# Editing an antibody Fv against a bacterial helix-turn-helix domain

The target is a bacterial HTH cro/C1-type domain-containing protein, represented by what may be a single domain. Its site combines charged and hydrophobic side chains on helices and adjoining loops.

Target sequence: MDDEDIRHRFAKNVRRLRRANDISQDAFADMVGVHRTYVSDIERVKRNPSITVVDQFAKALGVTPGSLLD

Starting Fv: VH: QVQLQQSGPGLVKPSQTLSLTCGISGDSITNTFAQWNWLRQSPSRGLEWLGRTSFLMGWTNDYAVSMKSRITINPDTSRNQFSLQLNSVTPEDTAVYYCARRGLDDSSGNYILSAVWGRGTLVTVSS VL: QSVLTQPPSASGTPGQRVTISCSGSSSSFEESDFNWYQQVPGKPPKLLIYYNDERPSGVSDRFSGSKSGTSASLAISGLQSEDEADYYCEAFDYSLNEYVFGGGTKLTVL

Predicted starting complex, target first:
């Protein structure tokens, strides 16, 4: 049974919400205040984001942190 | 159920301003999951995206490069509607104009994209 | 100038599978997602496919989409007479920050 881990769910939700707003990865990094490649690394599941980063992403996308982790 | 109601004149003289309004029912214009678009369609140009207004971290307007010098899209939160103004029209601006909501719907934590279009308004630019 | 090119027409018989192509003229479409719309005469366009290959609620799984590089394809399986319509591709150009539509494909069901 292949369960999707929380990092993959976060990456999927971030990518979907960012794409829905037609925001490039670079533009989104600027909105959040992170390094240029950080968003790409998150969406590729190359990083384990802190709770603070999860909250920053949620605010920029207009959602709750919990909804990004579902 | 989201519905869009378009209104505005169907005939505009050259050099004047085309003005259309799109009323929204079943959603709020400040829904951060939605973008509020104007588009048009003509036999000679096909479908064209004109621009949008959206409310994510404040109001943002985006306009097609070809339209930027003549177009304004305004949200009106008190009436839950958004408008199109296109200045200095010519016969080439004759088209069916559409307003459209493009955005995410959330059911049980799943983000599904949907698009809702108004019925369209034929606007003829003629002397 | 970014252009999305579609064949002006396509045809098939009931039950067949038909594909409609959409070719981007610019490398700027490498990062773009492609959407597809169906338009029945006298009605506004209806979203069929978004993000290259996903369907909104209420769209039949007979419709599918794909992307390769700067090009996209819409496939319609089990063709039915009510599929006769115009089909448009659309993509967001991140360099210009605008949506671009293809010229449309008129699908005839024979």
């Amino acid at each position: 049974m292949d369960d999707e881990d929380i990092r993959h769910r976060f990456a999927k939700n971030v990518r979907r919400l960012r794409r829905a707003n037609d925001i490039s990865q670079d533009a989104f990094a600027d909105m959040v205040g992170v390094h240029r490649t950080y968003v790409s690394d998150i969406e590729r599941v190359k990083r384990n984001p802190s709770i603070t980063v999860v909250d920053q992403f949620a605010k920029a996308l207009g959602v709750t942190p919990g909804s990004l982790l579902d | 159920q989201v519905q869009l109601q378009q209104s505005g004149p169907g005939l505009v003289k050259p050099s004047q301003t085309l003005s259309l309004t799109c009323g929204i029912s079943g959603d709020s214009i400040t829904n951060t999951f939605a973008q509020w678009n104007w588009l048009r369609q003509s036999p000679s140009r096909g479908l064209e995206w004109l621009g949008r207004t959206s409310f994510l971290m404040g109001w943002t307007n985006d306009y097609a490069v070809s339209m930027k010098s003549r177009i304004t899209i305004n949200p009106d939160t008190s009436r839950n509607q958004f408008s199109l103004q296109l200045n200095s029209v010519t016969p080439e601006d004759t088209a069916v104009y559409y307003c459209a909501r493009r955005g995410l719907d959330d059911s049980s934590g799943n983000y599904i994209l949907s698009a809702v279009w108004g019925r369209g308004t034929l606007v003829t630019v003629s002397s | 100038q970014s252009v999305l090119t579609q064949p002006p027409s396509a045809s098939g018989t009931p039950g067949q599978r038909v594909t409609i192509s959409c070719s981007g003229s610019s490398s700027s479409f490498e990062e773009s997602d492609f959407n597809w719309y169906q338009q029945v005469p006298g009605k506004p366009p209806k979203l069929l496919i978004y993000y290259n290959d996903e369907r909104p609620s209420g769209v039949s799984d007979r419709f599918s989409g794909s992307k390769s590089g700067t090009s996209a394809s819409l496939a319609i399986s089990g063709l039915q007479s009510e599929d006769e319509a115009d089909y448009y591709c659309e993509a967001f150009d991140y360099s210009l920050n605008e949506y671009v539509f293809g010229g449309g494909t008129k699908l005839t069901v024979l």

All structures here were modeled, and every binding effect is a prediction drawn from them rather than a measurement. H: and L: mark the antibody's heavy and light chains, each numbered sequentially; unprefixed residues belong to the target. Each variant was compared with the parent sequence, the best design up to that point.

## H:L56I/L:F92G

H:L56I/L:F92G was predicted to bind much more weakly. In the parent sequence, H:L56 in CDR-H2 rested against N21, and L:F92 in CDR-L3 against D22. Isoleucine branches closer to the backbone and glycine removes the ring entirely, so either could have disturbed packing, but the variant had no reliable pose to inspect.

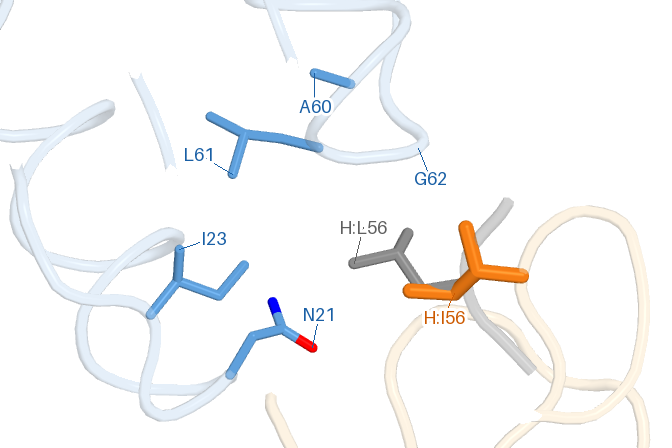
H:L56I overlaid on the parent pose near N21 and L61, with the old side chain gray, the new one orange and target residues blue. Each close-up shows one of several predicted models, with close polar atoms joined by dashes; the text goes by what most predictions agree on, which may be fewer bonds.

## H:N110S/L:Y94F

With H:N110S/L:Y94F, predicted binding was essentially unchanged. H:N110 in CDR-H3 had no persistent contact, and serine only grazed R16. Phenylalanine in CDR-L3 preserved the packing of L:Y94 on D22, I23 and S24, suggesting that the ring mattered more than its hydroxyl.

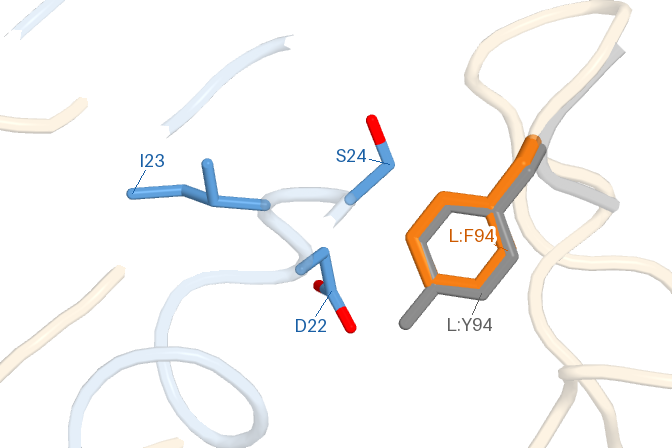
L:Y94F beside D22, I23 and S24.

## H:L56F/H:Y111I

H:L56F/H:Y111I was inferior by the score. H:Y111 in CDR-H3 had lain against R16 and L17, its backbone hydrogen-bonding to R16. The edits removed that ring and added one beside N21, but the uncertain placement left their separate effects unresolved.

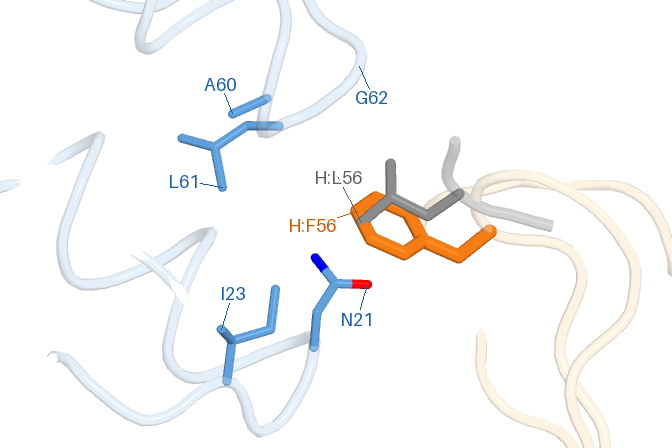
H:L56F near N21, A60 and L61.

## H:L56I/L:E54W

Pairing H:L56I with L:E54W was predicted to destabilize the complex severely. L:E54 in CDR-L2 had formed a salt bridge with R16, which bulky, neutral tryptophan cannot reproduce. That loss was a plausible cause, although the heavy-chain edit also altered a contact and no dependable pose emerged.

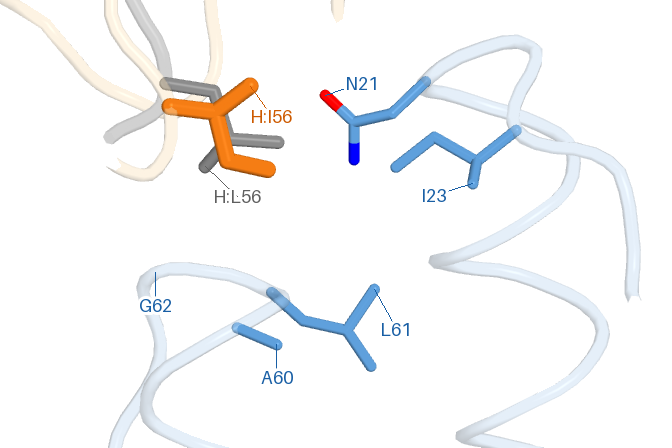
H:L56I near N21, I23 and L61.

## H:L56W/L:Y51Q

The H:L56W/L:Y51Q variant was also predicted to bind far more weakly. L:Y51 in CDR-L2 had packed against R19 and hydrogen-bonded to the A20 backbone. Glutamine lacks its flat surface, and tryptophan may have crowded N21; without a trustworthy pose, both explanations remained tentative.

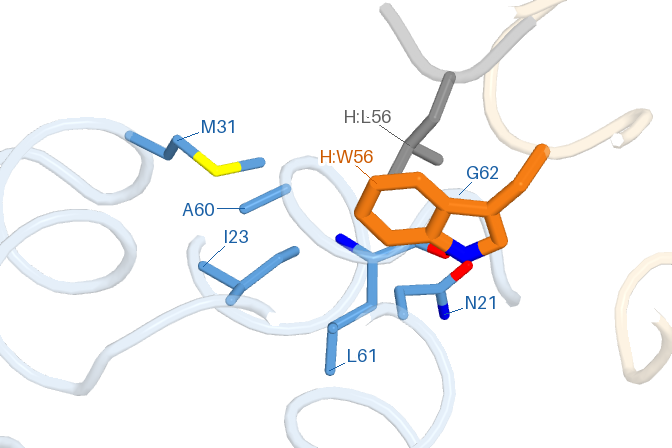
H:L56W near N21, M31 and L61.

## H:L56T/H:L104E

H:L56T/H:L104E proved far inferior by the score. H:L104 in CDR-H3 had covered L17 and A20, a nonpolar patch where burying a carboxylate would probably be costly. Threonine also shortened the side chain facing N21. The variant could not be placed with confidence.

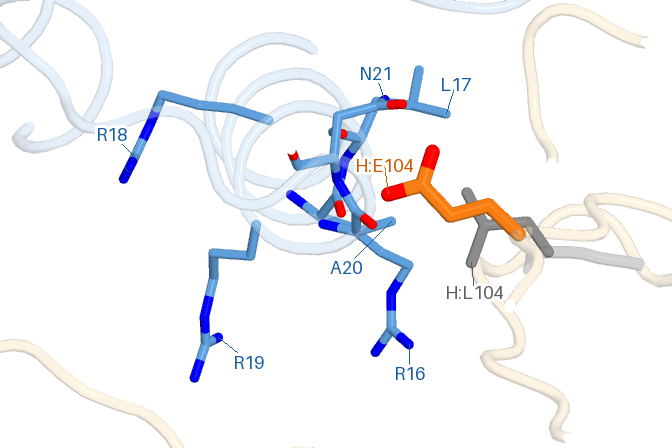
H:L104E overlaid on the parent pose near L17 and A20.

## H:L104I/L:Y51F

H:L104I/L:Y51F was predicted to bind much more tightly. Isoleucine retained the hydrophobic contacts with L17 and A20. Phenylalanine gave up the hydrogen bond to A20 but packed against R16, R19 and A20, while H:Y111 gained a hydrogen bond to the S67 backbone. A closer nonpolar fit may have outweighed the lost bond, though neither edit was tested alone. Both entered the parent sequence.

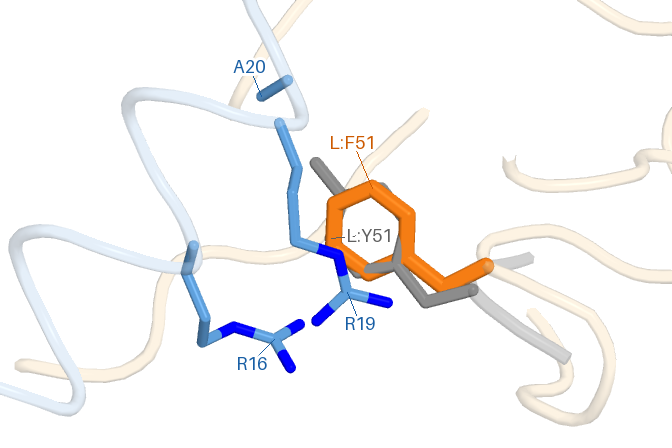
L:Y51F beside R16, R19 and A20.

## H:R52L/L:Y94K

The edits H:R52L/L:Y94K were predicted to destabilize the complex greatly. Leucine could not maintain the salt bridge from H:R52 in CDR-H2 to D22, and lysine replaced the ring lying along D22, I23 and S24. Moving the positive charge to the light chain apparently did not compensate, although no reliable pose was available.

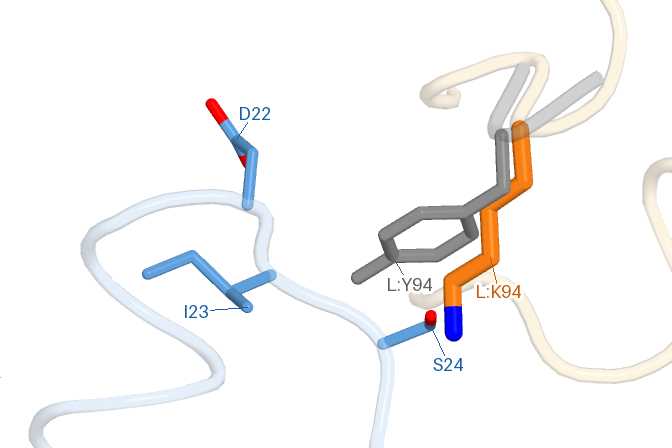
L:Y94K overlaid on the parent pose near D22, I23 and S24.

## H:L56Y/H:Y111F

Weaker binding was predicted for H:L56Y/H:Y111F. H:Y56 contacted A60, whereas leucine had contacted N21 and L61. H:F111 kept the packing on N13 and L17 and the backbone bond to R16 but, lacking a hydroxyl, lost the bond to S67. Either change could have contributed.

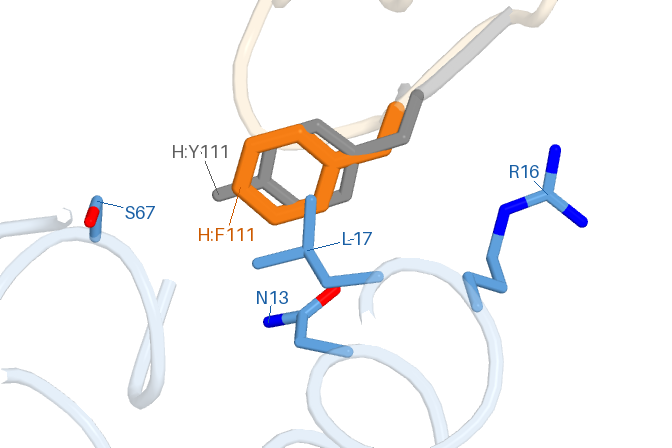
H:Y111F among N13, R16, L17 and S67.

## H:F33L/H:I112F

H:F33L/H:I112F was superior by the score. In CDR-H1, the packing of H:F33 on V63 gave way to light leucine contacts with L61, G62 and V63; H:112 in CDR-H3 only brushed R16 before and after. The gains lay elsewhere: H:T32 packed on G62, H:Q35 hydrogen-bonded to N21, and H:D106 to S67. The pair may have let neighboring residues settle closer, and both edits joined the parent sequence.

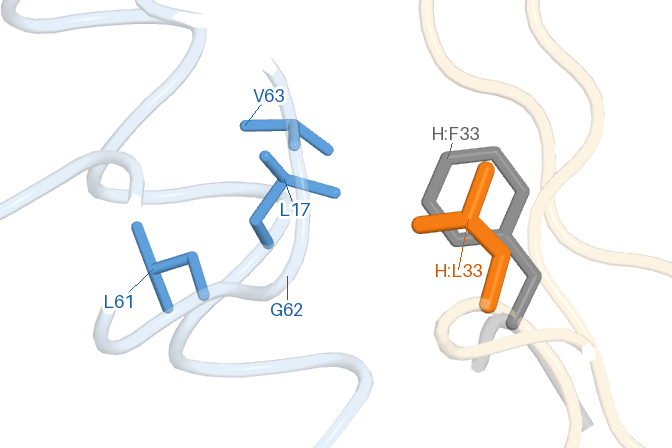
H:F33L near L17, L61, G62 and V63.

## H:Y111I/L:F51Y

H:Y111I/L:F51Y was predicted to bind far more weakly. Isoleucine kept the N13 contact and the backbone bond to R16 but lost L17 and the bonds to S67. The restored tyrosine hydrogen-bonded to the R16 backbone and no longer packed on A20. H:D106 also lost S67, and H:L113 lost A20, suggesting a broadly loosened interface.

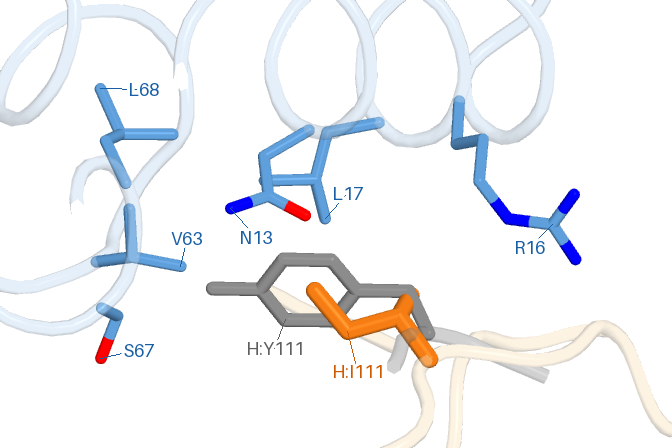
H:Y111I near N13, R16, L17 and S67.

## L:E54Q/L:F92V

A large destabilization of the complex was predicted for L:E54Q/L:F92V. Neutral glutamine merely grazed R16 where glutamate had made a salt bridge, while valine still packed on D22. The H:Q35 bond to N21 and H:D106 bond to S67 disappeared. As with L:E54W, charge loss was a likely contributor, but the smaller L:92 side chain could also have mattered.

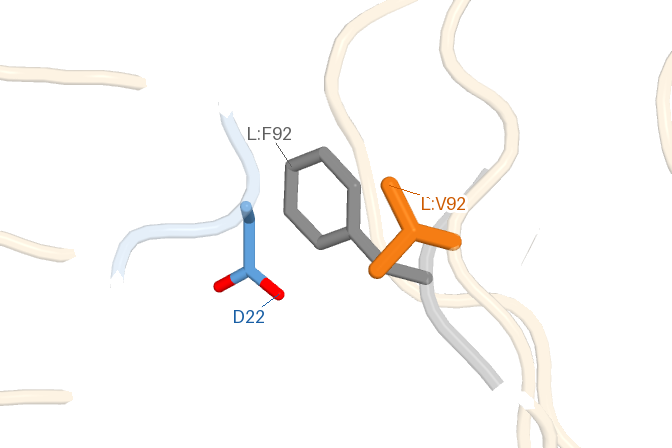
L:F92V beside D22.

## H:R52Y/L:F51H

By the score, H:R52Y/L:F51H was far inferior. Tyrosine removed the charge that paired with D22, and histidine offered a smaller, more polar ring to R16, R19 and A20. Both were plausible liabilities, but the modeled pose was too uncertain to distinguish them.

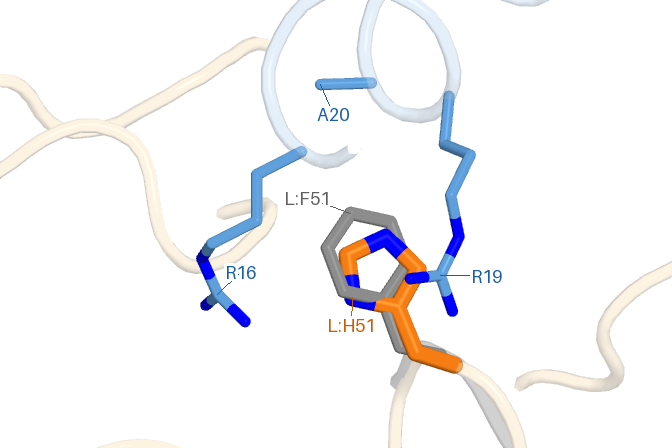
L:F51H overlaid on the parent pose near R16, R19 and A20.

## L:F51W/L:Y99F

L:F51W/L:Y99F was predicted to bind much more weakly. Tryptophan still covered R16, R19 and A20, while L:F99 in CDR-L3 packed on D22 without tyrosine's hydrogen bond. Bonds from H:Q35 to the A20 backbone, H:D106 to S67 and H:Y111 to the S67 backbone also vanished. The larger ring or the missing hydroxyl may have shifted the fit.

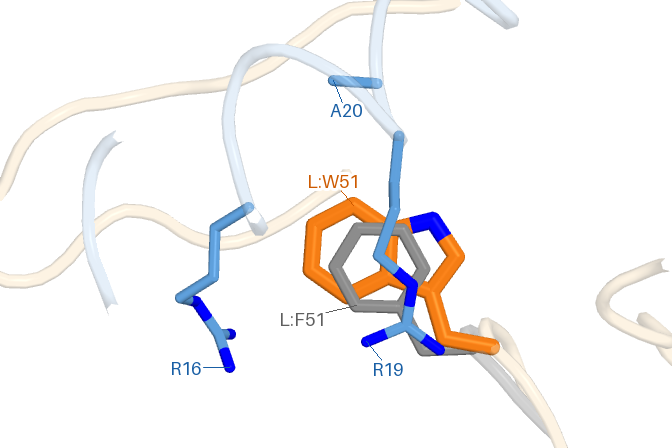
L:F51W beside R16, R19 and A20.

## H:Y111E/L:Y50W

H:Y111E/L:Y50W was predicted to destabilize the complex. Glutamate only skimmed R16, giving up tyrosine's packing on N13 and L17 and its hydrogen bonds. Framework residue L:50 lost its faint R16 contact. Although H:L56 regained N21, H:D106 lost S67. A negative charge near R16 seemed a poor substitute for the aromatic side chain.

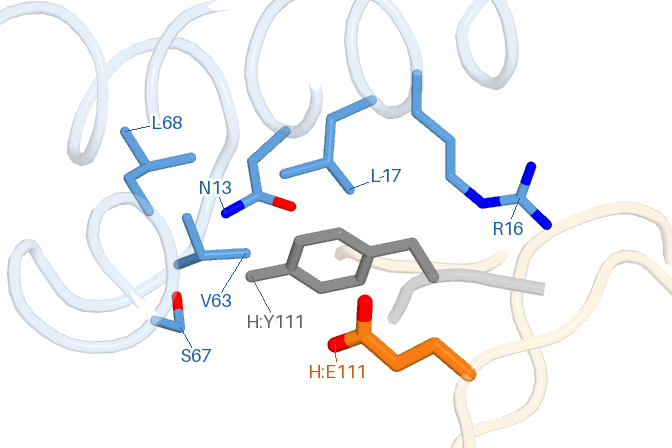
H:Y111E near N13, R16, L17 and S67.

## H:D106N/H:L113K

H:D106N/H:L113K left predicted binding about the same. Neither new CDR-H3 residue held a steady contact, so the H:D106 bond to S67 and H:L113 packing on A20 were lost, along with the H:Y111 bond to the S67 backbone. The contacts did not explain why this cost so little, and the parent sequence was retained.

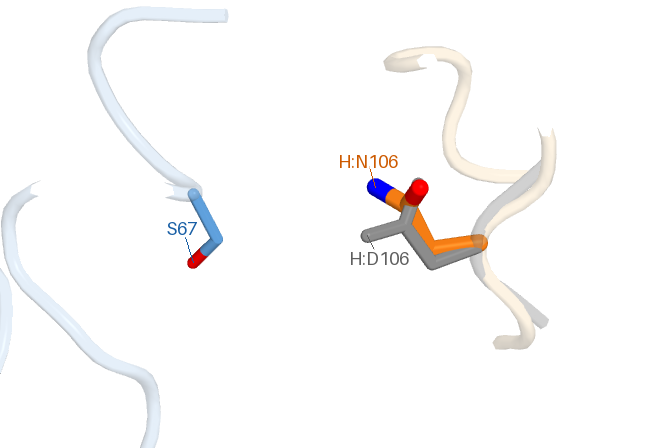
H:D106N beside S67.

## H:D106I/H:F112T

H:D106I/H:F112T was comparable to the parent sequence by the score and was not adopted. Isoleucine traded the S67 hydrogen bond for slight contacts with V63 and S67, threonine brushed R16 as phenylalanine had, and H:Q35 lost its bond to N21. Both edited positions appeared tolerant of quite different chemistry.

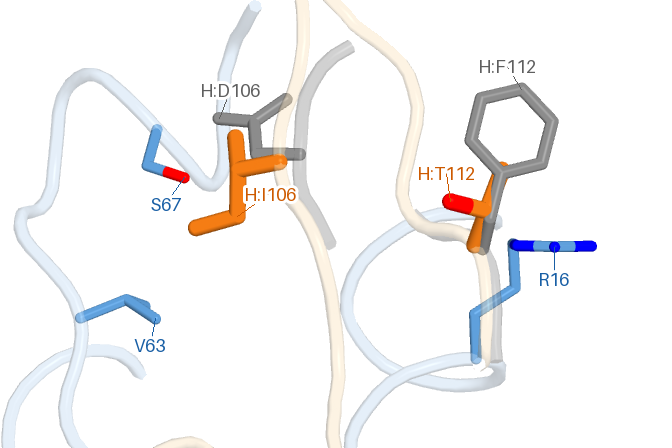
H:D106I/H:F112T near R16, V63 and S67.

## The resulting design

The best design carried H:F33L/H:L104I/H:I112F/L:Y51F. It had a confidently modeled interface and was predicted to bind much more tightly than the starting Fv.

Final Fv: VH: QVQLQQSGPGLVKPSQTLSLTCGISGDSITNTLAQWNWLRQSPSRGLEWLGRTSFLMGWTNDYAVSMKSRITINPDTSRNQFSLQLNSVTPEDTAVYYCARRGIDDSSGNYFLSAVWGRGTLVTVSS VL: QSVLTQPPSASGTPGQRVTISCSGSSSSFEESDFNWYQQVPGKPPKLLIYFNDERPSGVSDRFSGSKSGTSASLAISGLQSEDEADYYCEAFDYSLNEYVFGGGTKLTVL

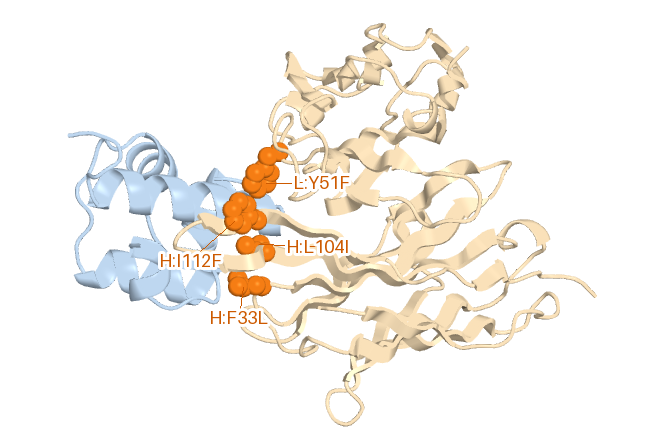
The final complex, with the target pale blue, the binder pale orange and side chains that differ from the start as orange spheres.

## What this target wants from a binder

The predictions favor nonpolar packing on the helix bearing R16, L17, R19 and A20: isoleucine at H:104, phenylalanine at L:51, and tyrosine at H:111, whose ring met N13 and L17 while its hydroxyl reached S67. Around that patch they favor complementary charges, with L:E54 facing R16, L:D33 facing R19 and H:R52 facing D22. The D22 loop also drew on the rings of L:F92, L:Y94 and L:Y99, with the hydroxyl apparently dispensable at L:94 but bonded to D22 at L:99.

Leucine was favored at H:56, where every replacement occurred in a variant that scored lower, and it accompanied a gain at H:33. H:106, H:110, H:112 and H:113 appeared more permissive. The predictions argue against removing the salt bridges to R16 or D22, placing carboxylates at H:104 or H:111, stripping the CDR-L3 rings, or making L:51 larger or more polar. Because every edit was tested with a partner, these preferences remain inferences about individual positions.